# Substitutions in a minibinder against a clostridial DUF5348 protein

The surface covered by the binder combined strand and loop residues of the target, a DUF5348 domain-containing protein from Clostridia. It offered charged side chains, small residues with accessible backbone, and an aromatic ring. Every structure and verdict on binding below was a prediction from a computed model, not a measurement.

Target sequence: MEYKEGRLGYNRKNDRYGLLVTDLWEIDGFSCGNRLQVEINGEWVDTHMEMDWSTGKGIWYLTGTDLKGSALENKRVRVLRDR

Starting binder, 77 residues: QNVSPETRAAALESIAALILEKIRAGEYPTDEEVDNRVDAVRREYGADVDPNRVFDAVSHARHLGLTEPETVAALLQ

The predicted pose of the binder on its target:
Amino acid sequence: MEYKEGRLGYNRKNDRYGLLVTDLWEIDGFSCGNRLQVEINGEWVDTHMEMDWSTGKGIWYLTGTDLKGSALENKRVRVLRDR
Amino acid sequence: QNVSPETRAAALESIAALILEKIRAGEYPTDEEVDNRVDAVRREYGADVDPNRVFDAVSHARHLGLTEPETVAALLQ
Repeated sequence: MEYKEGRLGYNRKNDRYGLLVTDLWEIDGFSCGNRLQVEINGEWVDTHMEMDWSTGKGIWYLTGTDLKGSALENKRVRVLRDR
Repeated sequence: QNVSPETRAAALESIAALILEKIRAGEYPTDEEVDNRVDAVRREYGADVDPNRVFDAVSHARHLGLTEPETVAALLQ
């Protein structure tokens, strides 16, 4: 299994958090339910991107973590290569 | 594509049916399920739908408690 590893960045073109690798969009935006891993305290944690609709306007977050909205910026993440 | 509003509404209701199926099952569709349904509505109705919006509509429709294809389809407009 190989991973594509990079950082989350907010993409204003589509209002999603995407995967940046060396300042290039490898994934231009995650959708709700898209699975990924995020590094927390030196460990890779399984999660998925989700939207919190409680305020009417959606706020992106990673399920099972404290990471929501601007806290997502620059977090180390990786996705499995599709093989 | 230049499709009538009625044709586009029918296309969106077809996608809404998939969304409602997944909401009732407590899941998200797979990439393949979404791509297949988006391709099918393109073939049948000539309508284009962004696959990413389908995933987000599952989340949004679930939050709103929507149960009818017409109301779910409105999220995809």

The binder faced this surface mainly with helix 3, which ran from target Arg16 and Ser31, past Cys32, to Glu50 and Trp53. A binder loop added Tyr28. Each mutant was made from the running best, initially the starting design, and compared with it.

## 1. Phe55Tyr

Phe55Tyr, in binder helix 3, underperformed the starting design in silico by a wide margin. Phe55 had packed against target Ser31, whereas the mutant could not be placed on the target with confidence. Tyrosine adds only a hydroxyl, so the site may have lacked room or a hydrogen-bonding partner for that group.

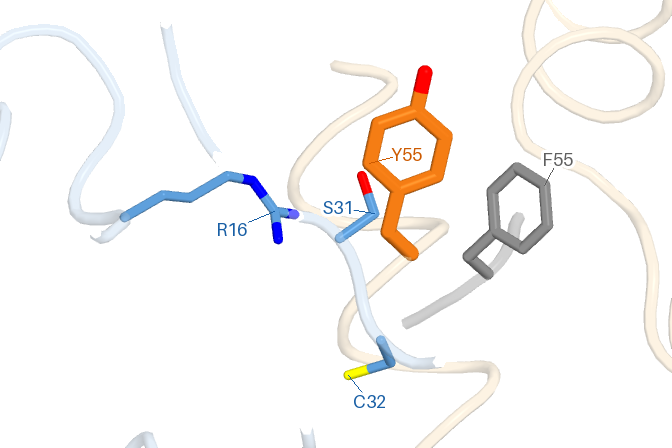
Phe55Tyr beside target Arg16, Ser31 and Cys32, with the old side chain in gray, the new one in orange and target residues in blue. In every panel, a dashed line is a polar contact in that particular model; the text follows the consensus of the predictions, so the two can differ.

## 2. Asn52Ser and Asp56Asn

Together, Asn52Ser and Asp56Asn in helix 3 greatly underperformed in silico, leaving no reliable model of the complex. Binder Asn52 had rested against target Arg16 and hydrogen-bonded to Ser31. Binder Asp56 had formed a salt bridge with target Arg16, packed against Cys32 and hydrogen-bonded to its backbone. Neutral asparagine cannot form that salt bridge, a plausible cost, although the shorter serine may also have contributed.

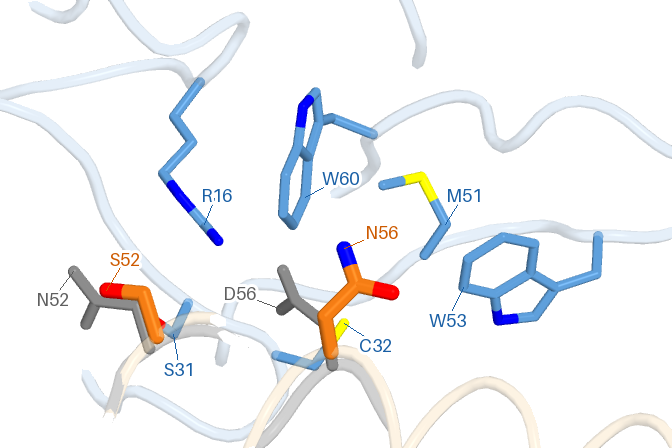
Asp56Asn and Asn52Ser laid onto the earlier design's pose, near target Arg16, Ser31 and Cys32.

## 3. Ser59Met

With Ser59Met, the binder severely underperformed in silico. Ser59, midway along the contact face of helix 3, had sat against target Cys32 and hydrogen-bonded to Glu50 and Trp53. The mutant's placement was uncertain. Methionine is longer and has no hydroxyl, so it probably both crowded this spot and left the polar partners unsatisfied.

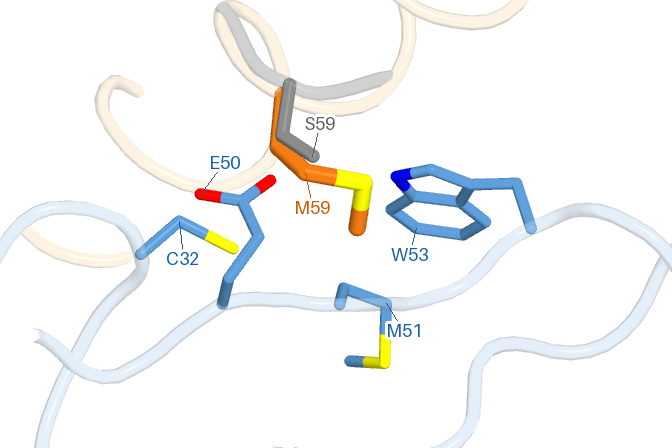
Ser59Met superimposed on the earlier design's pose, among target Cys32, Glu50, Met51 and Trp53.

## 4. Tyr28Asp and Arg62Val

The mutant combining Tyr28Asp in the loop with Arg62Val in helix 3 underperformed heavily in silico and had no dependable bound arrangement. Binder Tyr28 had covered target Cys32 and Gly33 and hydrogen-bonded to Glu50, which binder Arg62 only grazed. The pair removed a ring, introduced a negative charge and deleted a positive one near that glutamate. Both lost packing and repulsion were plausible, and neither substitution could be singled out.

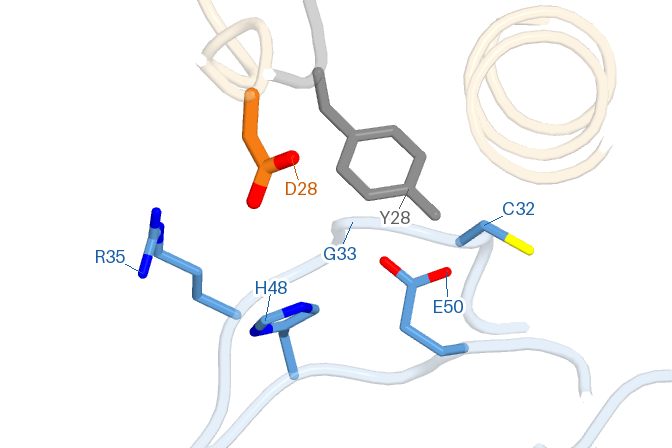
Tyr28Asp near target Cys32, Gly33, Arg35, His48 and Glu50.

## 5. Phe55Tyr and Ser59Gln

Phe55Tyr paired with Ser59Gln also underperformed by far in silico. The contacts of binder Phe55 with target Ser31, and of binder Ser59 with target Cys32, Glu50 and Trp53, gave way to an uncertain model. Glutamine can form hydrogen bonds but needs more room than serine. Because Phe55Tyr alone had caused a large drop, this mutant revealed little about glutamine itself.

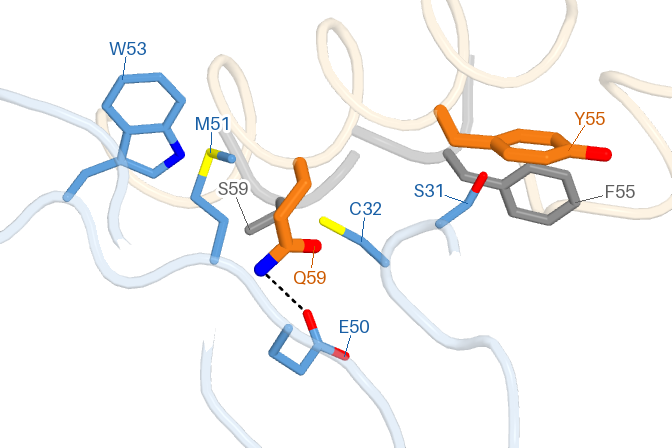
Ser59Gln and Phe55Tyr alongside target Ser31, Cys32, Glu50 and Trp53.

## 6. Phe55Met

Phe55Met outperformed the starting design in silico and became the running best. Binder Met55 packed against target Ser31, as phenylalanine had. Nearby, binder Asn52 exchanged its hydrogen bond to target Ser31 for packing, and binder Ser59 gained packing against target Trp53. A flexible nonpolar chain may have let the helix settle more closely than a rigid ring allowed.

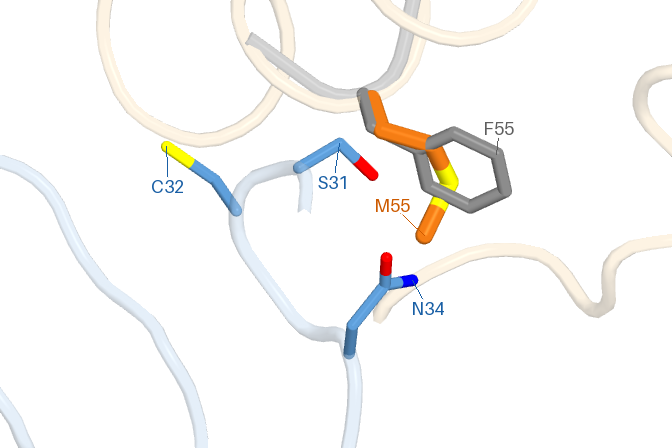
Phe55Met next to target Ser31, Cys32 and Asn34.

## 7. Met55Trp and His60Lys

Introducing Met55Trp and His60Lys into helix 3 gave a binder that greatly underperformed the new running best in silico. Binder Met55 had lain against target Ser31 and binder His60 against target Trp53, but the mutant had no credible docked position. Tryptophan may have been too bulky where even tyrosine fared poorly, though loss of the histidine ring could also have mattered.

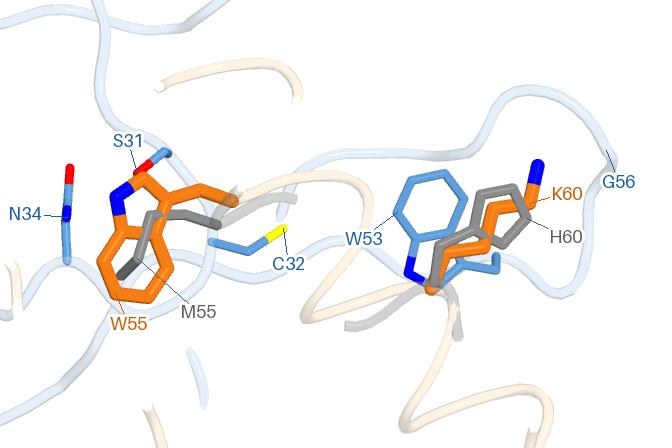
Met55Trp and His60Lys placed on the earlier design's pose, near target Ser31, Cys32 and Trp53.

## 8. Arg53Thr

On its own, Arg53Thr underperformed sharply in silico, and its complex could not be modelled with confidence. Binder Arg53, early in helix 3, had only brushed target Arg16, so the contacts did not explain a loss this large. Threonine branches close to the backbone and is a poor helix former, which may have played a part.

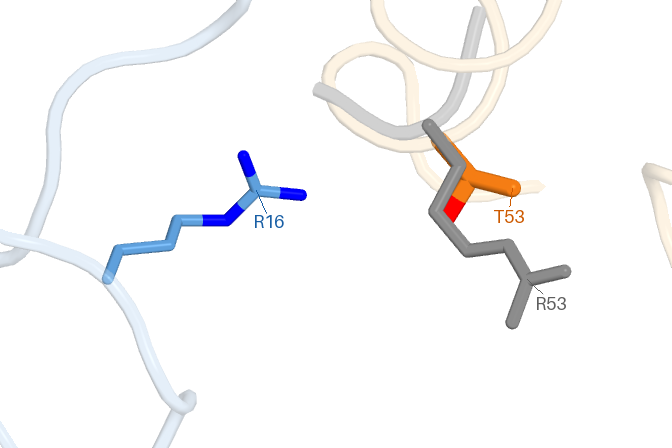
Arg53Thr beside target Arg16.

## 9. Asp31Gln and His63Phe

Asp31Gln in helix 2 and His63Phe in helix 3 together outperformed the running best in silico, and both were carried forward. Binder Asp31 had made marginal contact with target Asn34 and Arg83, while Gln31 made no lasting contact. Binder His63 had packed against target Trp53, and Phe63 reached Ser54 as well. A larger, less polar ring against tryptophan was an attractive explanation, but neither substitution was tested alone.

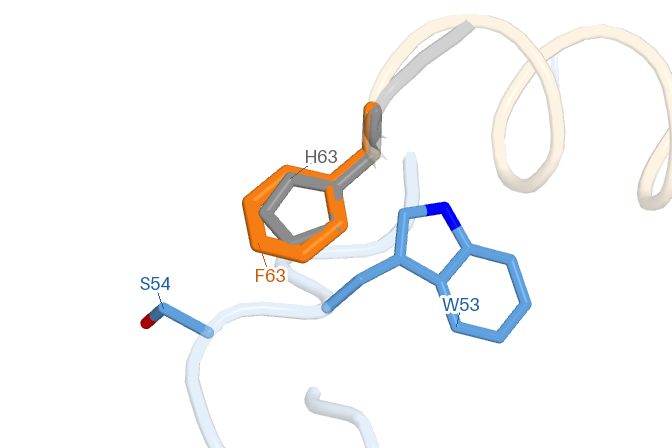
His63Phe against target Trp53 and Ser54.

## 10. Phe63Ile

The Phe63Ile mutant underperformed the updated running best in silico by a large margin. Binder Phe63 had covered target Trp53 and Ser54; with isoleucine, no trustworthy pose emerged. Both side chains are hydrophobic, so the result suggested that the position needed the flat face or reach of a ring, which histidine had also provided.

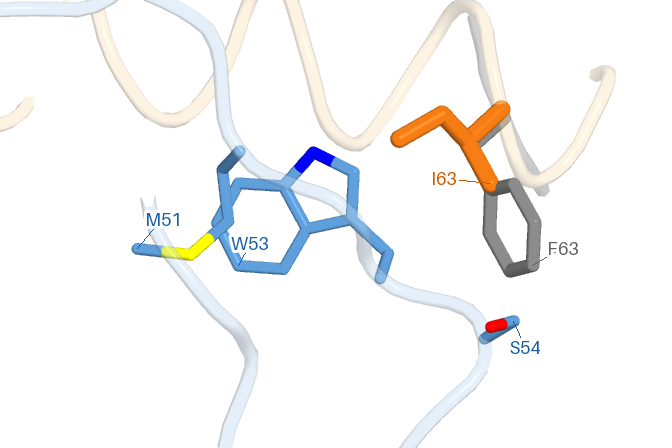
Phe63Ile overlaid on the earlier design's pose, by target Met51, Trp53 and Ser54.

## 11. Ser59Tyr

Ser59Tyr badly underperformed in silico, with no convincing placement on the target. Binder Ser59 had fitted against target Cys32 and Trp53 while hydrogen-bonding to Glu50 and Trp53. Tyrosine retains a hydroxyl but holds it at the far end of a large ring. Taken with methionine and, less directly, glutamine, this pointed to a tight limit on size.

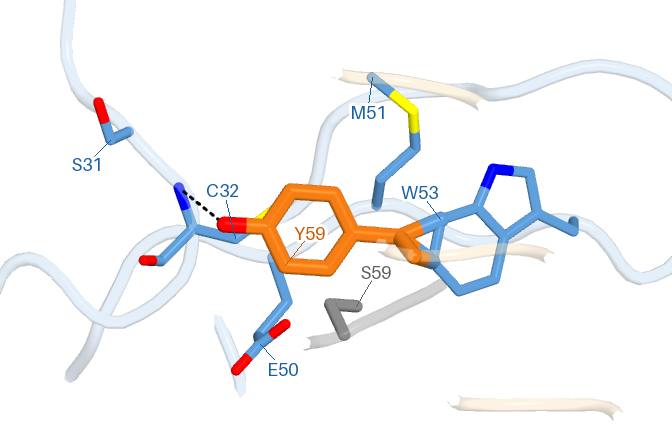
Ser59Tyr among target Ser31, Cys32, Glu50, Met51 and Trp53.

## 12. Arg62His

After Arg62His, the binder underperformed steeply in silico. In the running best, binder Arg62 formed a salt bridge with target Glu50, which it had only grazed at the start. The mutant's binding mode was unresolved. Histidine is shorter and mostly uncharged at neutral pH, so it probably could not sustain the ion pair.

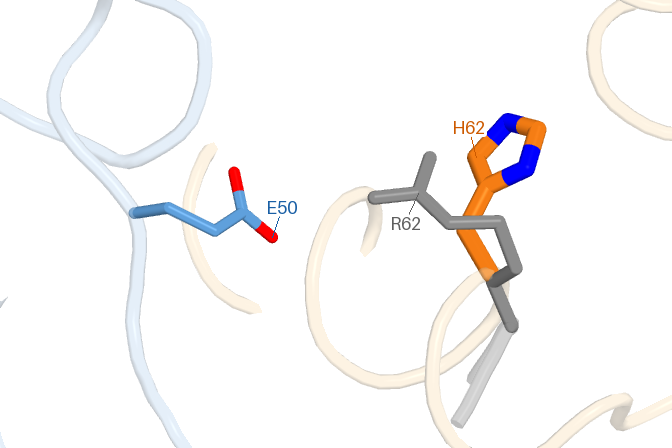
Arg62His set onto the earlier design's pose, opposite target Glu50.

## 13. Ser14Asp and His60Lys

The combination of Ser14Asp in helix 1 and His60Lys in helix 3 underperformed in silico, though less severely than the preceding mutant. Binder position 14 had no persistent target contact before or after, and binder Lys60 still packed against target Trp53. A flexible chain may have matched the indole less well than the histidine ring did, but an effect of Asp14 on the binder's own fold could not be excluded.

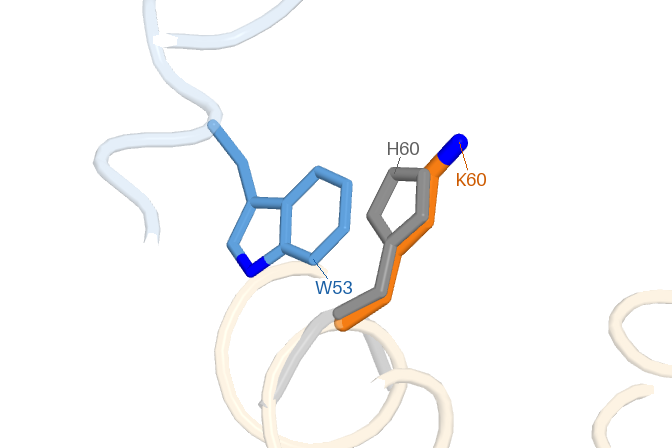
His60Lys next to target Trp53.

## 14. Asn52Pro and Arg53His

Asn52Pro with Arg53His roughly matched the running best in silico, and neither was kept. Binder Asn52 had packed against target Arg16 and Ser31, which Pro52 only skimmed. Binder His53, like arginine, lightly touched target Arg16. Proline is often tolerated in the first turn of a helix, which may explain its acceptance here. Neither original side chain was indispensable, at least in this pairing.

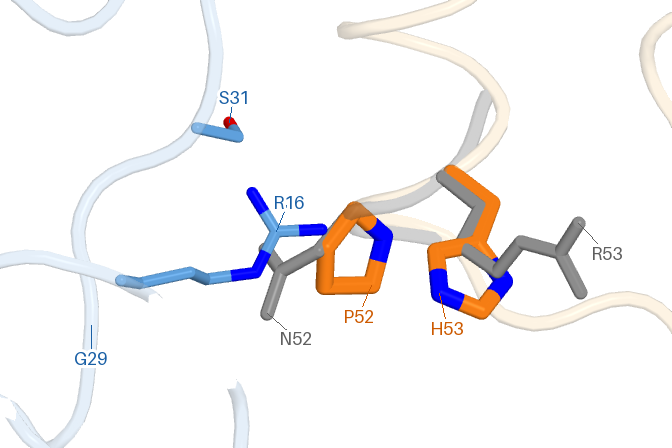
Asn52Pro and Arg53His near target Arg16, Gly29 and Ser31.

## 15. Asn52Tyr and Phe63Arg

A mutant carrying Asn52Tyr and Phe63Arg underperformed drastically in silico and could not be positioned reliably. The substitutions flanked the contact face of helix 3, where binder Asn52 had met target Arg16 and Ser31, and binder Phe63 had met target Trp53 and Ser54. Added bulk at one end or replacement of the ring by a charged chain at the other could each have been responsible.

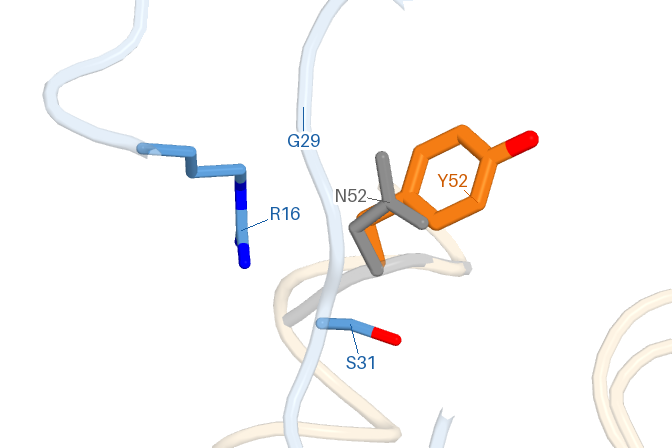
Asn52Tyr laid over the earlier design's pose, near target Arg16, Gly29 and Ser31.

## 16. Asn52Ser and Asp56Glu

When Asn52Ser was combined with Asp56Glu, the binder greatly underperformed in silico. Binder Glu56 kept aspartate's salt bridge to target Arg16 and its packing and backbone hydrogen bond with Cys32, and added packing against Met51 and Trp60. Binder Ser52 replaced packing on target Arg16 and Ser31 with a backbone hydrogen bond to Arg16, while binder Ser59 lost its packing against target Trp53.

The longer acid may have shifted the helix despite its extra contacts. However, both mutants at position 56 also carried Asn52Ser, so the serine remained a possible cause.

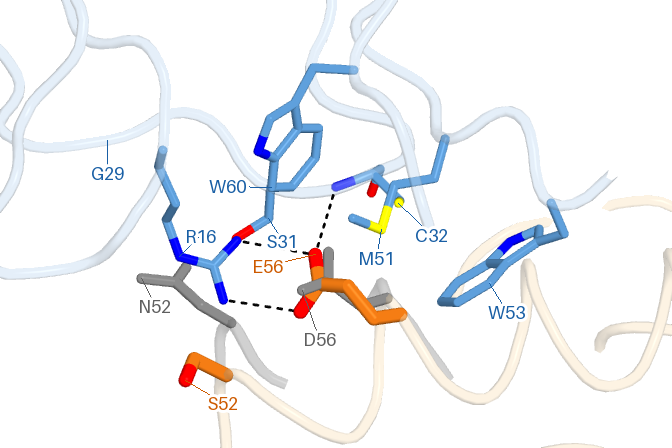
Asp56Glu and Asn52Ser among target Arg16, Ser31, Cys32, Met51 and Trp60.

## 17. His60Met

His60Met alone underperformed by a wide margin in silico. Binder Met60 packed against target Trp53 just as histidine had, so the contacts offered no clear explanation. Lysine had also kept this contact in a weaker mutant, suggesting that the shape or polar ring of histidine mattered beyond simply touching the tryptophan.

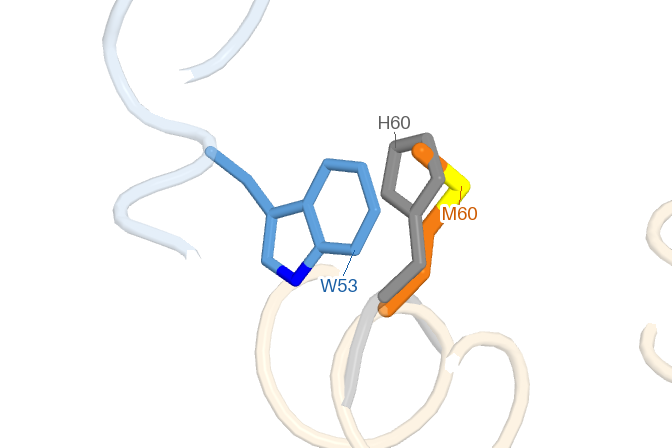
His60Met beside target Trp53.

## 18. Arg53Leu and Met55Ala

Arg53Leu and Met55Ala jointly underperformed by far in silico, yielding no well-defined complex. Binder Arg53 had made only glancing contact with target Arg16, whereas binder Met55 by then packed against both Ser31 and Gly33 of the target. Alanine was probably too short to fill that space, although the threonine result had shown that position 53 could also be sensitive.

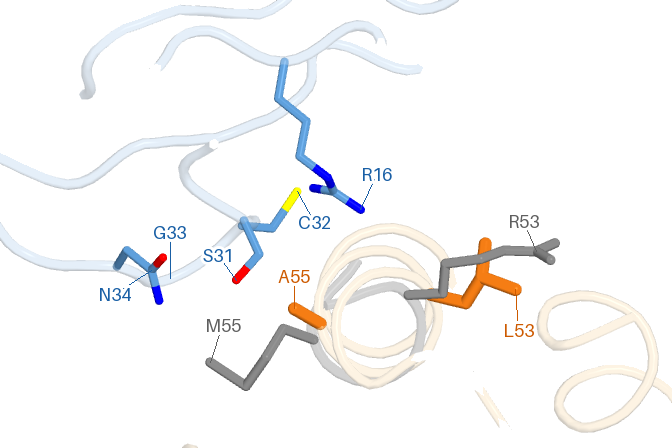
Met55Ala and Arg53Leu mapped onto the earlier design's pose, near target Arg16, Ser31 and Gly33.

## The best design and what the target favored

The best design overall was mutant 9, which carried Asp31Gln, Phe55Met and His63Phe. It far outperformed the starting design in silico, and its interface was predicted with confidence.

Final binder: QNVSPETRAAALESIAALILEKIRAGEYPTQEEVDNRVDAVRREYGADVDPNRVMDAVSHARFLGLTEPETVAALLQ

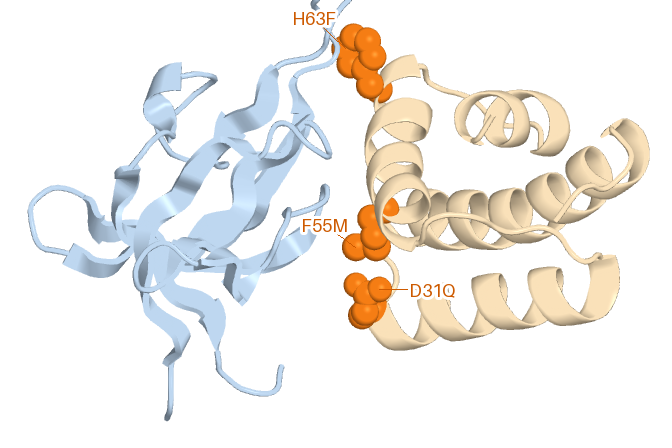
The final complex, with the target in pale blue, the binder in pale orange and side chains that differ from the start as orange spheres.

The predictions favored a closely fitted helix 3 with a small polar residue at its center. Binder Ser59 hydrogen-bonded to target Glu50 and Trp53, and every mutant with a larger residue there fared much worse. On either side, binder Asp56 and Arg62 supplied opposite charges to target Arg16 and Glu50. Binder Tyr28 covered target Cys32 and Gly33 from the loop. The evidence for Asp56 and Tyr28 came only from paired substitutions.

Against target Ser31 and Gly33, the predictions preferred a medium, flexible, nonpolar residue at binder position 55, namely methionine. Around target Trp53 they preferred rings, with histidine at binder position 60 and phenylalanine at 63. Binder positions 52 and 53 accepted proline and histidine together, but were not freely interchangeable.

The changes to avoid, according to the predictions, were bulk at binder position 59, tyrosine at 55, threonine at 53, loss of the ring at 60 or 63, and loss of the long positive side chain at 62. Tryptophan or alanine at 55 and any change to Asp56 or Tyr28 were also disfavored, with less certainty.